# Side-chain swaps in a nanobody against a plant NYN domain protein

The target is an NYN domain-containing protein from Brassicaceae.

Target sequence: MSAFPGDYAAAETGIFWDIEDCKIDVDLNASQVLQNIKLTISRAGHHGTVSIRAYGDMTGHEFPSEGIKLNHFPAGERYARHSKMLEDIIAWSAEHPQPSNLMLIMKDTSPDFIEVVQLLKSKKNYMFHIVQPGSGFGRA

Starting nanobody, numbered sequentially along the chain: EVQLQASGGGLVQAGGSLRLSCAASRSIADVLLAGWYRQAPGKQRELVASIISSGTKRYPDSVKGRFAISRDNAENTVYLQMNSLKPEDTAVYYCNTLGDTAGNFWGQGTQVTVSS

Modelled complex:
């Protein structure tokens, strides 16, 4: 398993999910969406450890107690939520050597996200995946 | 490993200005994100300014146009210029630096009190 795309198959994947940008459909629950996110990662060829962080208004959602870190923000607080996401991405990178995979589940990235992503790609050799609304997100 | 010393707080009348300084004990050249947070009694800590290594800056609407963050790598210092201060800006202000190798460090708070 040396020196080609397979190196990322066993690598850890950090998932950063804006639940306001990419909502849980009304006919699904949080556990179903989490399972489908993990399927998406597996279909992309990544089978290593997965850590998931969610950001947004947690009111009315029933998330499992393990396997996800929840960051509650009122739905209208996009600045605060995205600021925390960026902080967590950088902090995560300090603890995860290359190779690693990052998945961003969010609408349009701001320029500062793009700049940090580019820096992490060049410095840490991370692989990035961006999942946007309307892509079949969260469905089997 | 990195120590951050925040200073420059104090008492000021509404409409006044203050400049906060956050001096690092070691080089901040590897810092990807530096920020200023504030926390008023009974409220959650709020990020009020951030700057990434490229120089791109972010502010919440509550302070945009009034606050300006900057960093000086040669001085190992991050600054927050606060203008047109309002009583609702009263809080303890904390600086933070975050890097992909340097780690996550917090300064001691500095009190800012804005009187009417």
């Amino acid at each position: 398993m040396s020196a080609f795309p397979g190196d990322y198959a066993a690598a850890e994947t950090g998932i950063f999910w804006d639940i306001e940008d990419c909502k849980i459909d009304v006919d699904l629950n949080a556990s179903q969406v989490l399972q489908n996110i993990k399927l998406t990662i597996s279909r992309a060829g990544h089978h290593g450890t997965v850590s998931i962080r969610a950001y947004g208004d947690m009111t009315g959602h029933e998330f499992p107690s393990e396997g996800i870190k929840l960051n509650h923000f009122p739905a209208g607080e996009r600045y605060a939520r995205h600021s925390k996401m960026l902080e967590d991405i950088i902090a995560w990178s300090a603890e995860h050597p290359q190779p690693s995979n990052l998945m961003l589940i969010m609408k349009d990235t701001s320029p500062d996200f793009i700049e940090v992503v580019q820096l992490l790609k060049s410095k840490k050799n991370y692989m990035f995946h961006i999942v946007q609304p309307g892509s079949g997100f969260g469905r089997a | 490993e990195v120590q951050l010393q925040a200073s420059g707080g104090g008492l000021v009348q509404a409409g006044g200005s203050l400049r906060l300084s956050c001096a690092a004990s070691r080089s901040i050249a590897d810092v990807l994100l530096a920020g200023w947070y504030r926390q008023a009694p009974g409220k959650q800590r709020e990020l009020v300014a951030s700057i990434i290594s490229s120089g791109t800056k972010r502010y919440p609407d509550s302070v945009k146009g009034r606050f300006a963050i900057s960093r000086d790598n040669a001085e190992n210092t991050v600054y927050l210029q606060m203008n047109s201060l309002k009583p609702e800006d009263t809080a303890v202000y904390y600086c933070n630096t975050l890097g992909d190798t340097a780690g996550n460090f917090w300064g001691q708070g500095t009190q800012v009190t804005v009187s009417s």

Every structure and outcome here is a computed prediction, and none has been confirmed by experiment.

1. Could swapping L to F at position 33, in CDR1, give the binder a tighter hold on the target? No, the predicted hold is looser. Leucine rests against I90 on a target helix, and phenylalanine does the same without finding another partner. The rigid ring may fit less comfortably among its present neighbors. The starting design remains the reference.

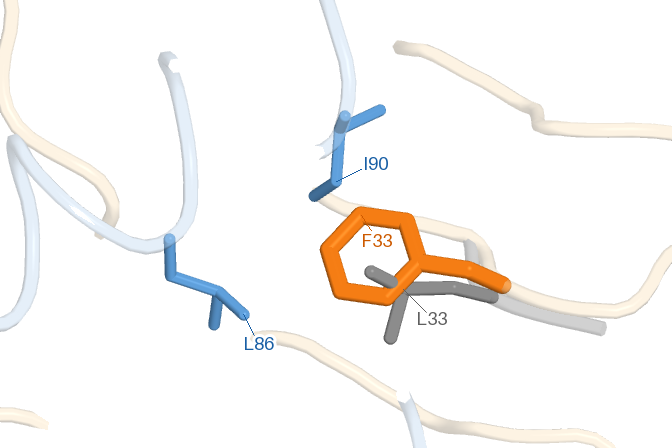
L to F at position 33 near target L86 and I90, with the old binder overlaid on the new pose, the old side chain gray, the new one orange and target residues blue. In every panel, a dashed line is a polar contact in that particular model; the text goes by what most predictions agree on, which may be fewer bonds.

2. Swapping I to F at position 52, in CDR2, would impair recognition of the target. True? True, predicted recognition suffers badly. Isoleucine lies against the target's D112 and E115, while the phenylalanine variant cannot be placed reliably. A compact, branched side chain may suit this spot better than a broad ring.

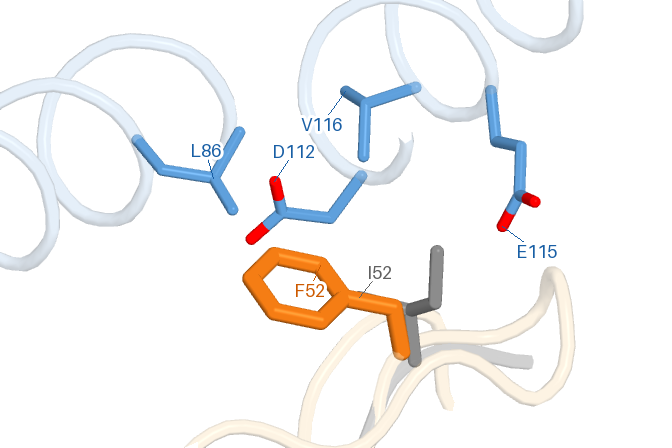
I to F at position 52, overlaid on the earlier pose, with target L86, D112, E115 and V116.

3. With T to N at position 56, in CDR2, and D to S at 100, in CDR3, does the variant bind the target better or worse than the reference? Worse, the model predicts. The hydrogen bond from position 56 moves from the target's E115 to D112. Serine at 100 makes backbone hydrogen bonds with target A94 and K124, but lacks aspartate's charge and loses the salt bridge to K123. That loss is a plausible cost, though neither swap is tested alone.

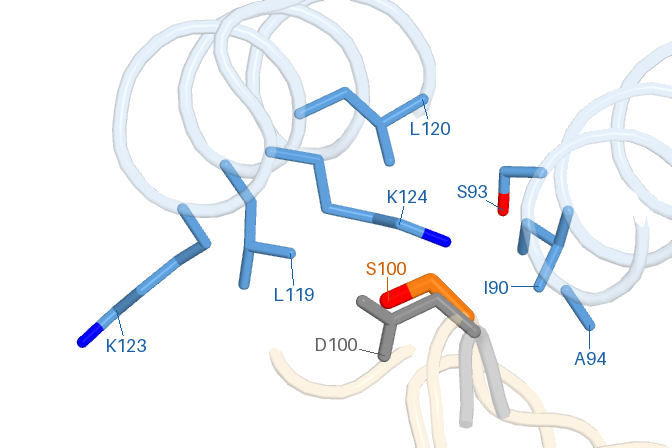
D to S at position 100, with target A94, K123 and K124.

4. Could T to N at position 56, R to S at 58, L to S at 98 and D to N at 100 tighten the hold? No, the computed hold is far looser, and no dependable pose emerges. In the reference, binder R58 and D100 form salt bridges with target D112 and K123, while CDR3's L98 covers target E87, I90 and A91. Removing both charges and a hydrophobic contact probably strips away too much at once.

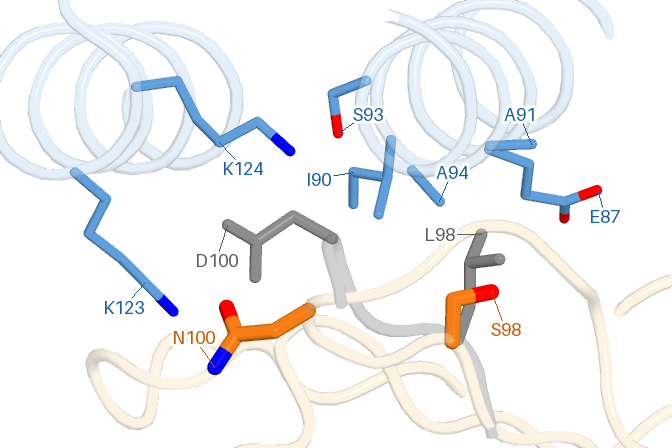
D to N at position 100 and L to S at 98, overlaid on the earlier pose, with target E87, I90, K123 and K124.

5. Suppose the binder takes L to F at position 33, I to R at 52, R to K at 58 and L to W at 98. Would recognition be impaired? Yes, severely, according to the prediction. Arginine might seem a match for the acidic target residues beside position 52, but three closely fitted side chains grow here, two of them beside target I90. Crowding is possible, although the pose is too uncertain to show it.

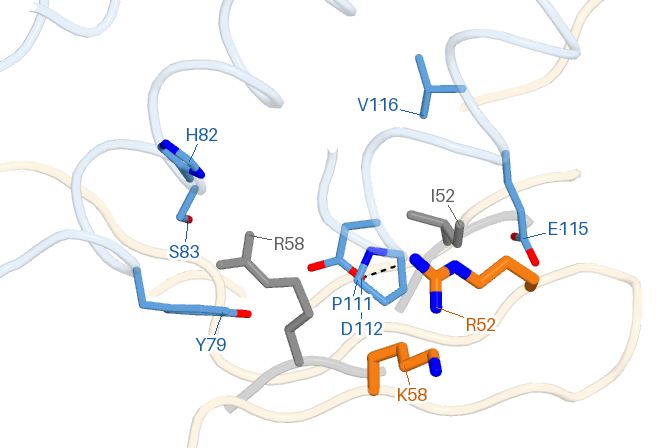
R to K at position 58 and I to R at 52, with target Y79, S83, D112 and E115.

6. Is binding better or worse with R to K at position 58, Y to W at 59, L to M at 98 and D to Y at 100? Neither, as predicted binding is about equal. Lysine keeps the salt bridge to target D112, methionine covers the same patch as leucine, and position 59 still only grazes target Y79. Tyrosine gives up the salt bridge at 100 but lies along target L120, K123 and K124, which may compensate. The reference is unchanged.

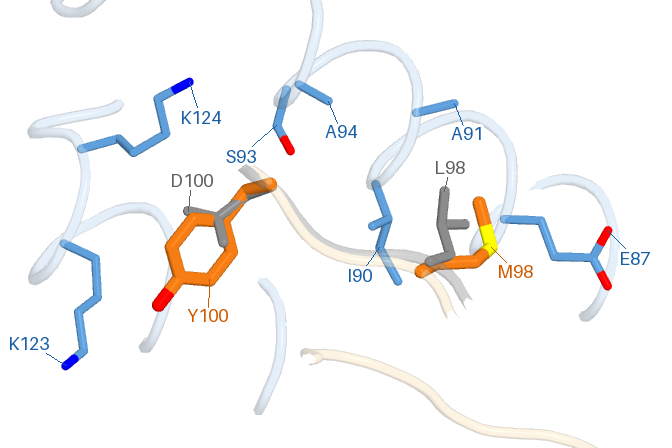
D to Y at position 100 and L to M at 98, with target E87, I90, K123 and K124.

7. Could R to K at position 58, with G to S at 99 in CDR3, give a tighter hold? Yes, the modelled hold is tighter. Lysine preserves the contact with target Y79 and the salt bridge to D112, while its hydrogen bond goes to loop residue S110 in place of S83. Serine, like glycine, only brushes the target. Binder L32, L33 and I52 gain hydrophobic contacts with target L120, L86 and V116 respectively, suggesting a snugger fit. Both swaps enter the new reference.

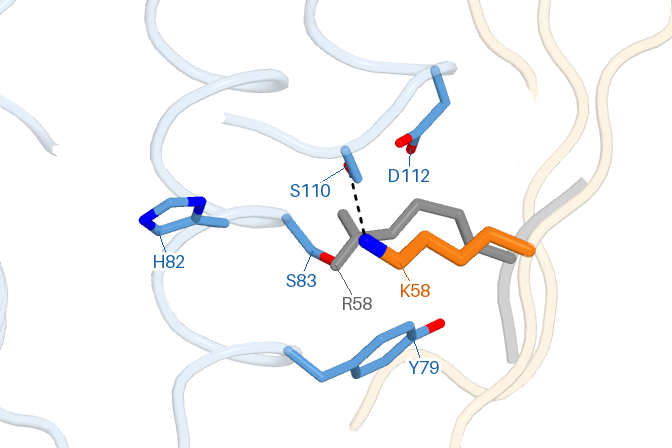
R to K at position 58, with target Y79, S83, S110 and D112.

8. Swapping N to T at position 104, in CDR3, would impair recognition. True? Not true, recognition is predicted to improve. Asparagine has no consistent target partner, and threonine just skims target A91, while a backbone hydrogen bond between binder D100 and target A94 disappears. These contacts do not explain the gain, though a branched side chain might steady the loop. This variant becomes the reference.

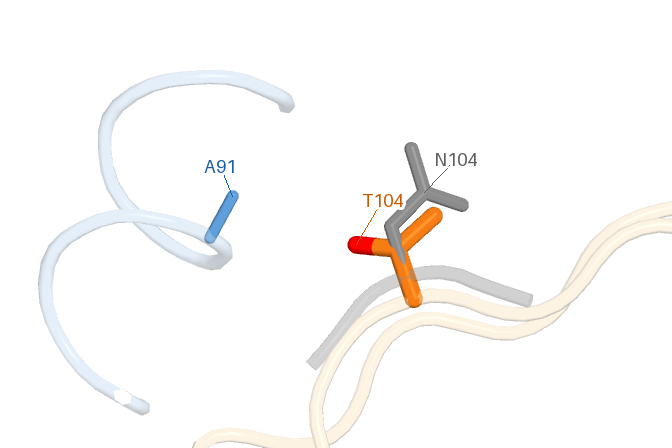
N to T at position 104, with target A91.

9. After T to S at position 56, K to R at 58, T to P at 101 and T to N at 104, does the nanobody bind better or worse? Much worse in the prediction, with no trustworthy pose. Two swaps restore starting residues, including the one just improved at 104. Serine trims the side chain that hydrogen-bonds to target E115, and proline restricts the CDR3 backbone next to binder D100. Any of these could contribute.

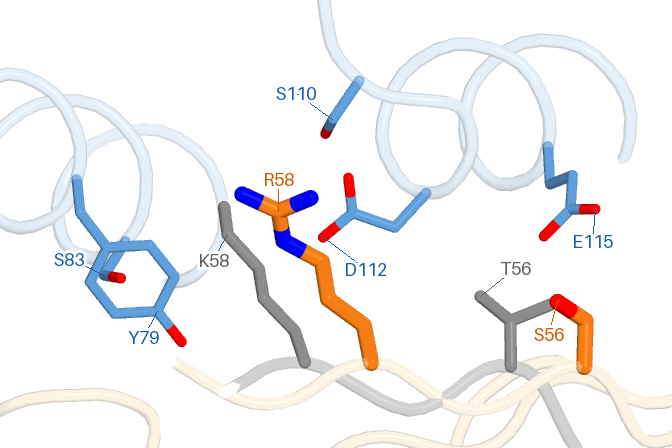
K to R at position 58 and T to S at 56, with target Y79, D112 and E115.

10. Could L to Y at position 33 tighten the hold? No, the predicted hold is much looser. Tyrosine extends leucine's contact with target I90 to L86 and E87, and hydrogen-bonds to E87. Elsewhere, binder D30 gains a salt bridge to target K123, but binder L32 and D100 lose close packing against that lysine, and D100 also leaves target L120. The ring seems to win local contacts by disturbing the wider fit.

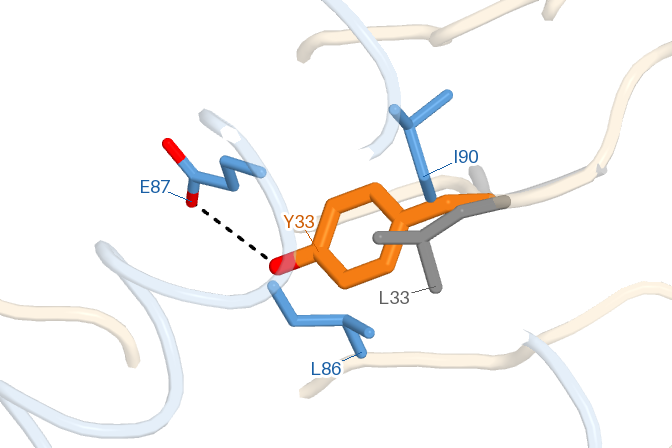
L to Y at position 33, with target L86, E87 and I90.

11. Would recognition be impaired by K to R at position 58, S to G at 99, G to P at 103 and T to N at 104? Yes, the model expects it to suffer. Arginine keeps lysine's contacts with target Y79 and D112, but positions 103 and 104 lose their light touches on target A94 and A91. This variant is the starting design plus one proline, so undoing the earlier gains may be explanation enough.

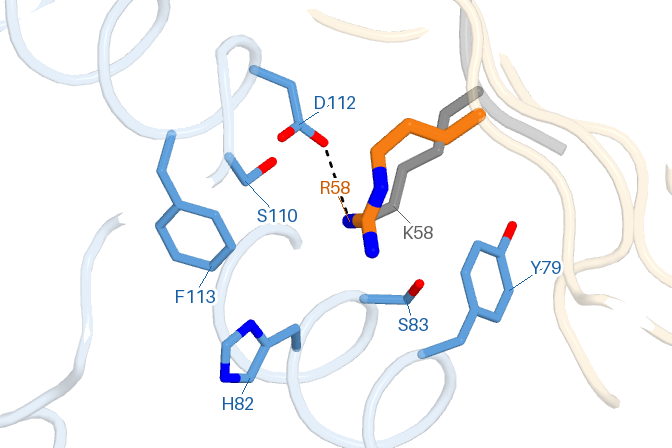
K to R at position 58, with target Y79, S83, S110 and D112.

12. Does a variant with L to F at position 33 and T to S at 56 bind better or worse than the reference? Far worse, by the computed result. Phenylalanine touches target E87 as well as I90, but serine loses threonine's hydrogen bond to target E115. The ring was unfavorable alone in the first variant, and the weakened polar contact may add to its cost.

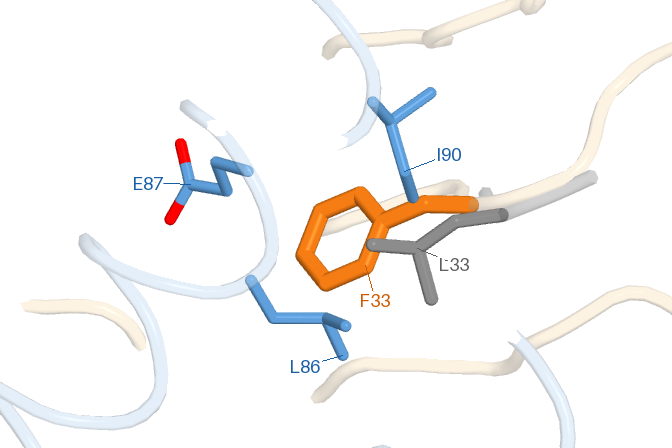
L to F at position 33, with target L86, E87 and I90.

13. Could L to M at position 32, in CDR1, with T to N at 56 give a tighter hold? No, the predicted hold stays similar. Methionine keeps target I90 and trades L120 and K123 for L119, remaining on a largely hydrophobic surface. Asparagine hydrogen-bonds to target D112, while binder S53 picks up a bond to E115. These look like even exchanges, and the reference stands.

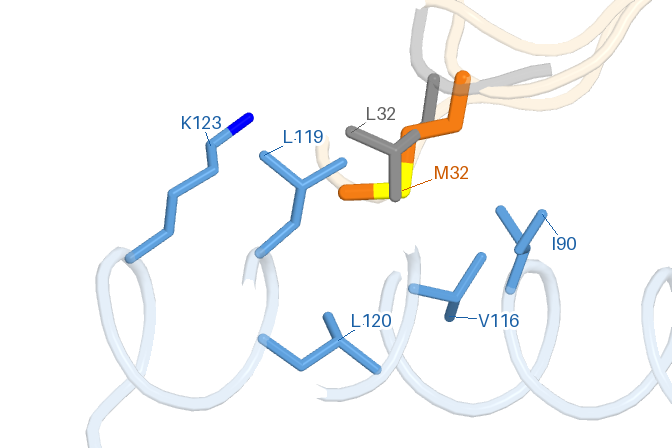
L to M at position 32, with target I90, L119, L120 and K123.

14. Combining L to Y at position 33, I to P at 52, D to G at 100 and T to S at 101 would impair recognition. True? True, the predicted loss is large, and the binder's placement is uncertain. Tyrosine was already costly alone. Proline may also distort CDR2 where isoleucine meets target E115 and V116, and glycine removes the charge that pairs with target K123.

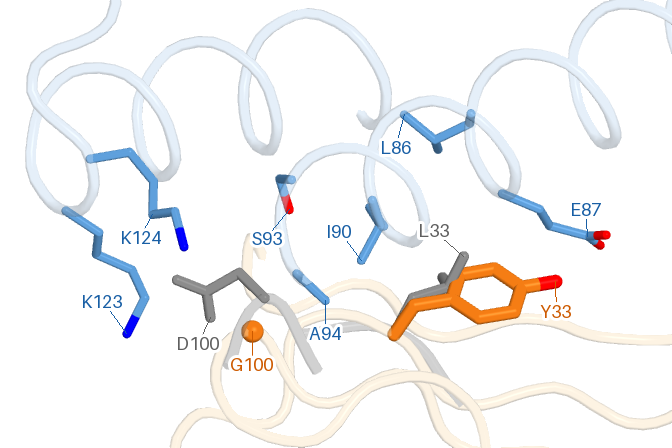
D to G at position 100 and L to Y at 33, overlaid on the earlier pose, with target E87, I90, K123 and K124.

15. Is binding better or worse with Y to L at position 59 and S to Y at 99? Predicted binding is far worse, with no reliable pose. Both original residues make only glancing contact, Y59 with target Y79 and S99 with target I90 and A94. They may matter more for the binder's own shape, which a large ring at 99 could upset.

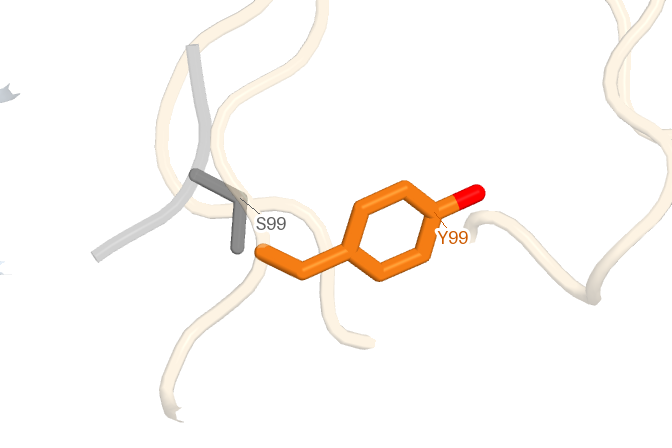
S to Y at position 99, with no target residue near enough to draw.

16. Could G to R at position 103, in CDR3, tighten the hold? No, the modelled hold loosens sharply. Glycine sits lightly by target A94, whereas arginine forms a salt bridge with target E95. Meanwhile, binder L32 and D100 lose packing against target K123, and D100 against L120. The loop may need glycine's flexibility or small size more than an extra charge pair.

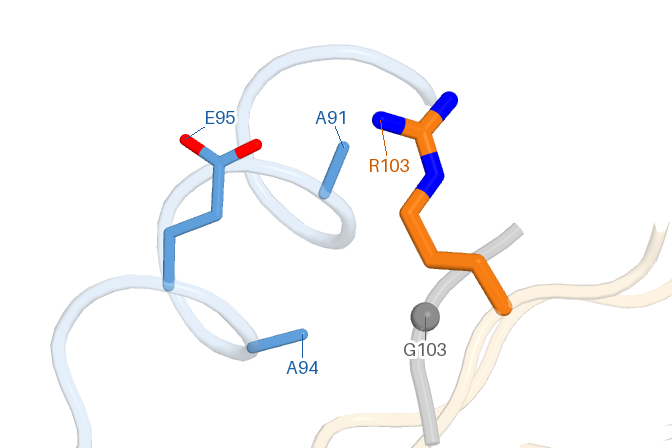
G to R at position 103, with target A91, A94 and E95.

17. Would S to F at position 99 impair recognition? Yes, greatly, the model predicts, and it finds no convincing pose. Serine only skirts target I90 and A94, but this apparently leaves no usable space for a ring. With the earlier tyrosine variant, this single swap suggests that position 99 needs to stay small.

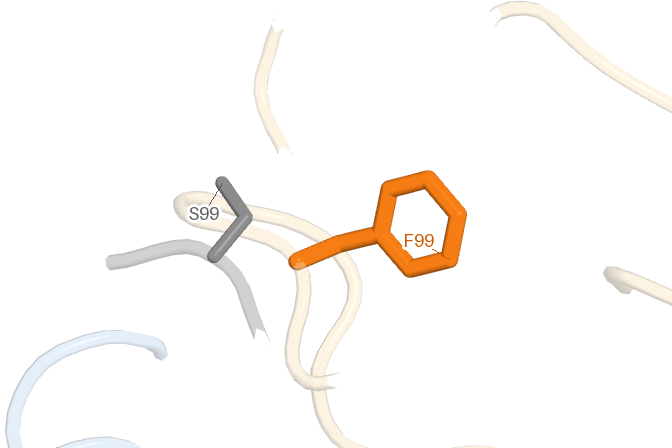
S to F at position 99, with no target residue near enough to draw.

18. With L to F at position 33, K to R at 58, L to A at 98 and T to V at 101, does the nanobody bind its target better or worse? Better, in the prediction. Phenylalanine now lies against target S83 and E87, away from I90, while alanine keeps I90 and releases E87. Shrinking position 98 may make room for the ring, though no variant isolates that pairing. Arginine retains the salt bridge to target D112 and adds hydrogen bonds to S110 and, through a backbone atom, Y79. Valine only brushes the target, and binder D30 gains a salt bridge to target K123. All four swaps carry forward.

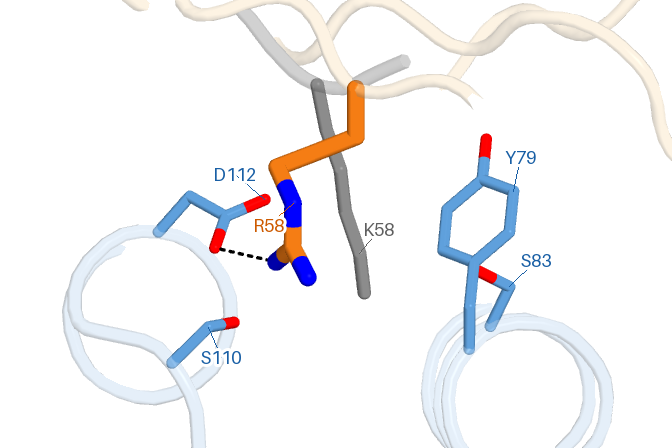
K to R at position 58, with target Y79, S83, S110 and D112.

This last variant is the best overall, with a confidently modelled interface and far better predicted binding than the start. It differs from the starting design by L to F at 33, L to A at 98, G to S at 99, T to V at 101 and N to T at 104.

Final sequence: EVQLQASGGGLVQAGGSLRLSCAASRSIADVLFAGWYRQAPGKQRELVASIISSGTKRYPDSVKGRFAISRDNAENTVYLQMNSLKPEDTAVYYCNTASDVAGTFWGQGTQVTVSS

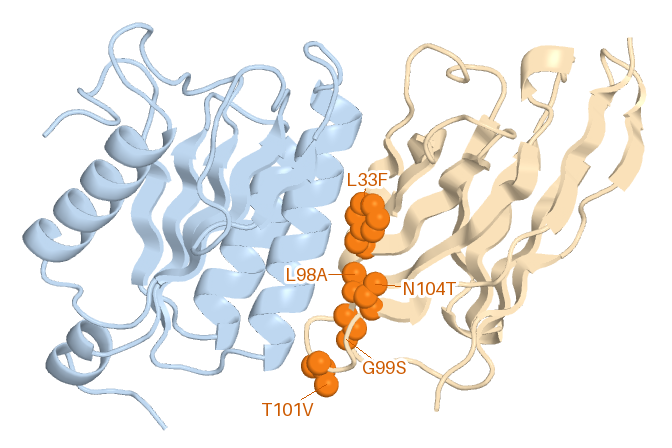
The final complex, with the target pale blue, the binder pale orange and side chains that differ from the start as orange spheres.

So what does this target want? The predictions favor a hydrophobic center flanked by complementary charges. Binder L32, I52 and A98 cover the helical surface formed by target I90, V116 and L120. On one side, arginine or lysine at binder position 58 pairs with target D112 and rests against Y79, which binder L47 and P60 also touch. On the other, binder D30 and D100 meet target K123, with D100 also reaching K124, although tyrosine at 100 is tolerated in one combination. Polar side chains complete the fit, with binder Y37 and N96 hydrogen-bonding to target E87, and binder S54 to E115.

The predictions also favor a compact residue at 52, a small one at 99, glycine at 103 and threonine at 104. They disfavor combinations that remove both charges at 58 and 100, trim 56 to serine or put proline in these loops. An aromatic ring at 33 is best avoided while leucine occupies 98, since phenylalanine there is favored only in the combination that includes alanine at 98.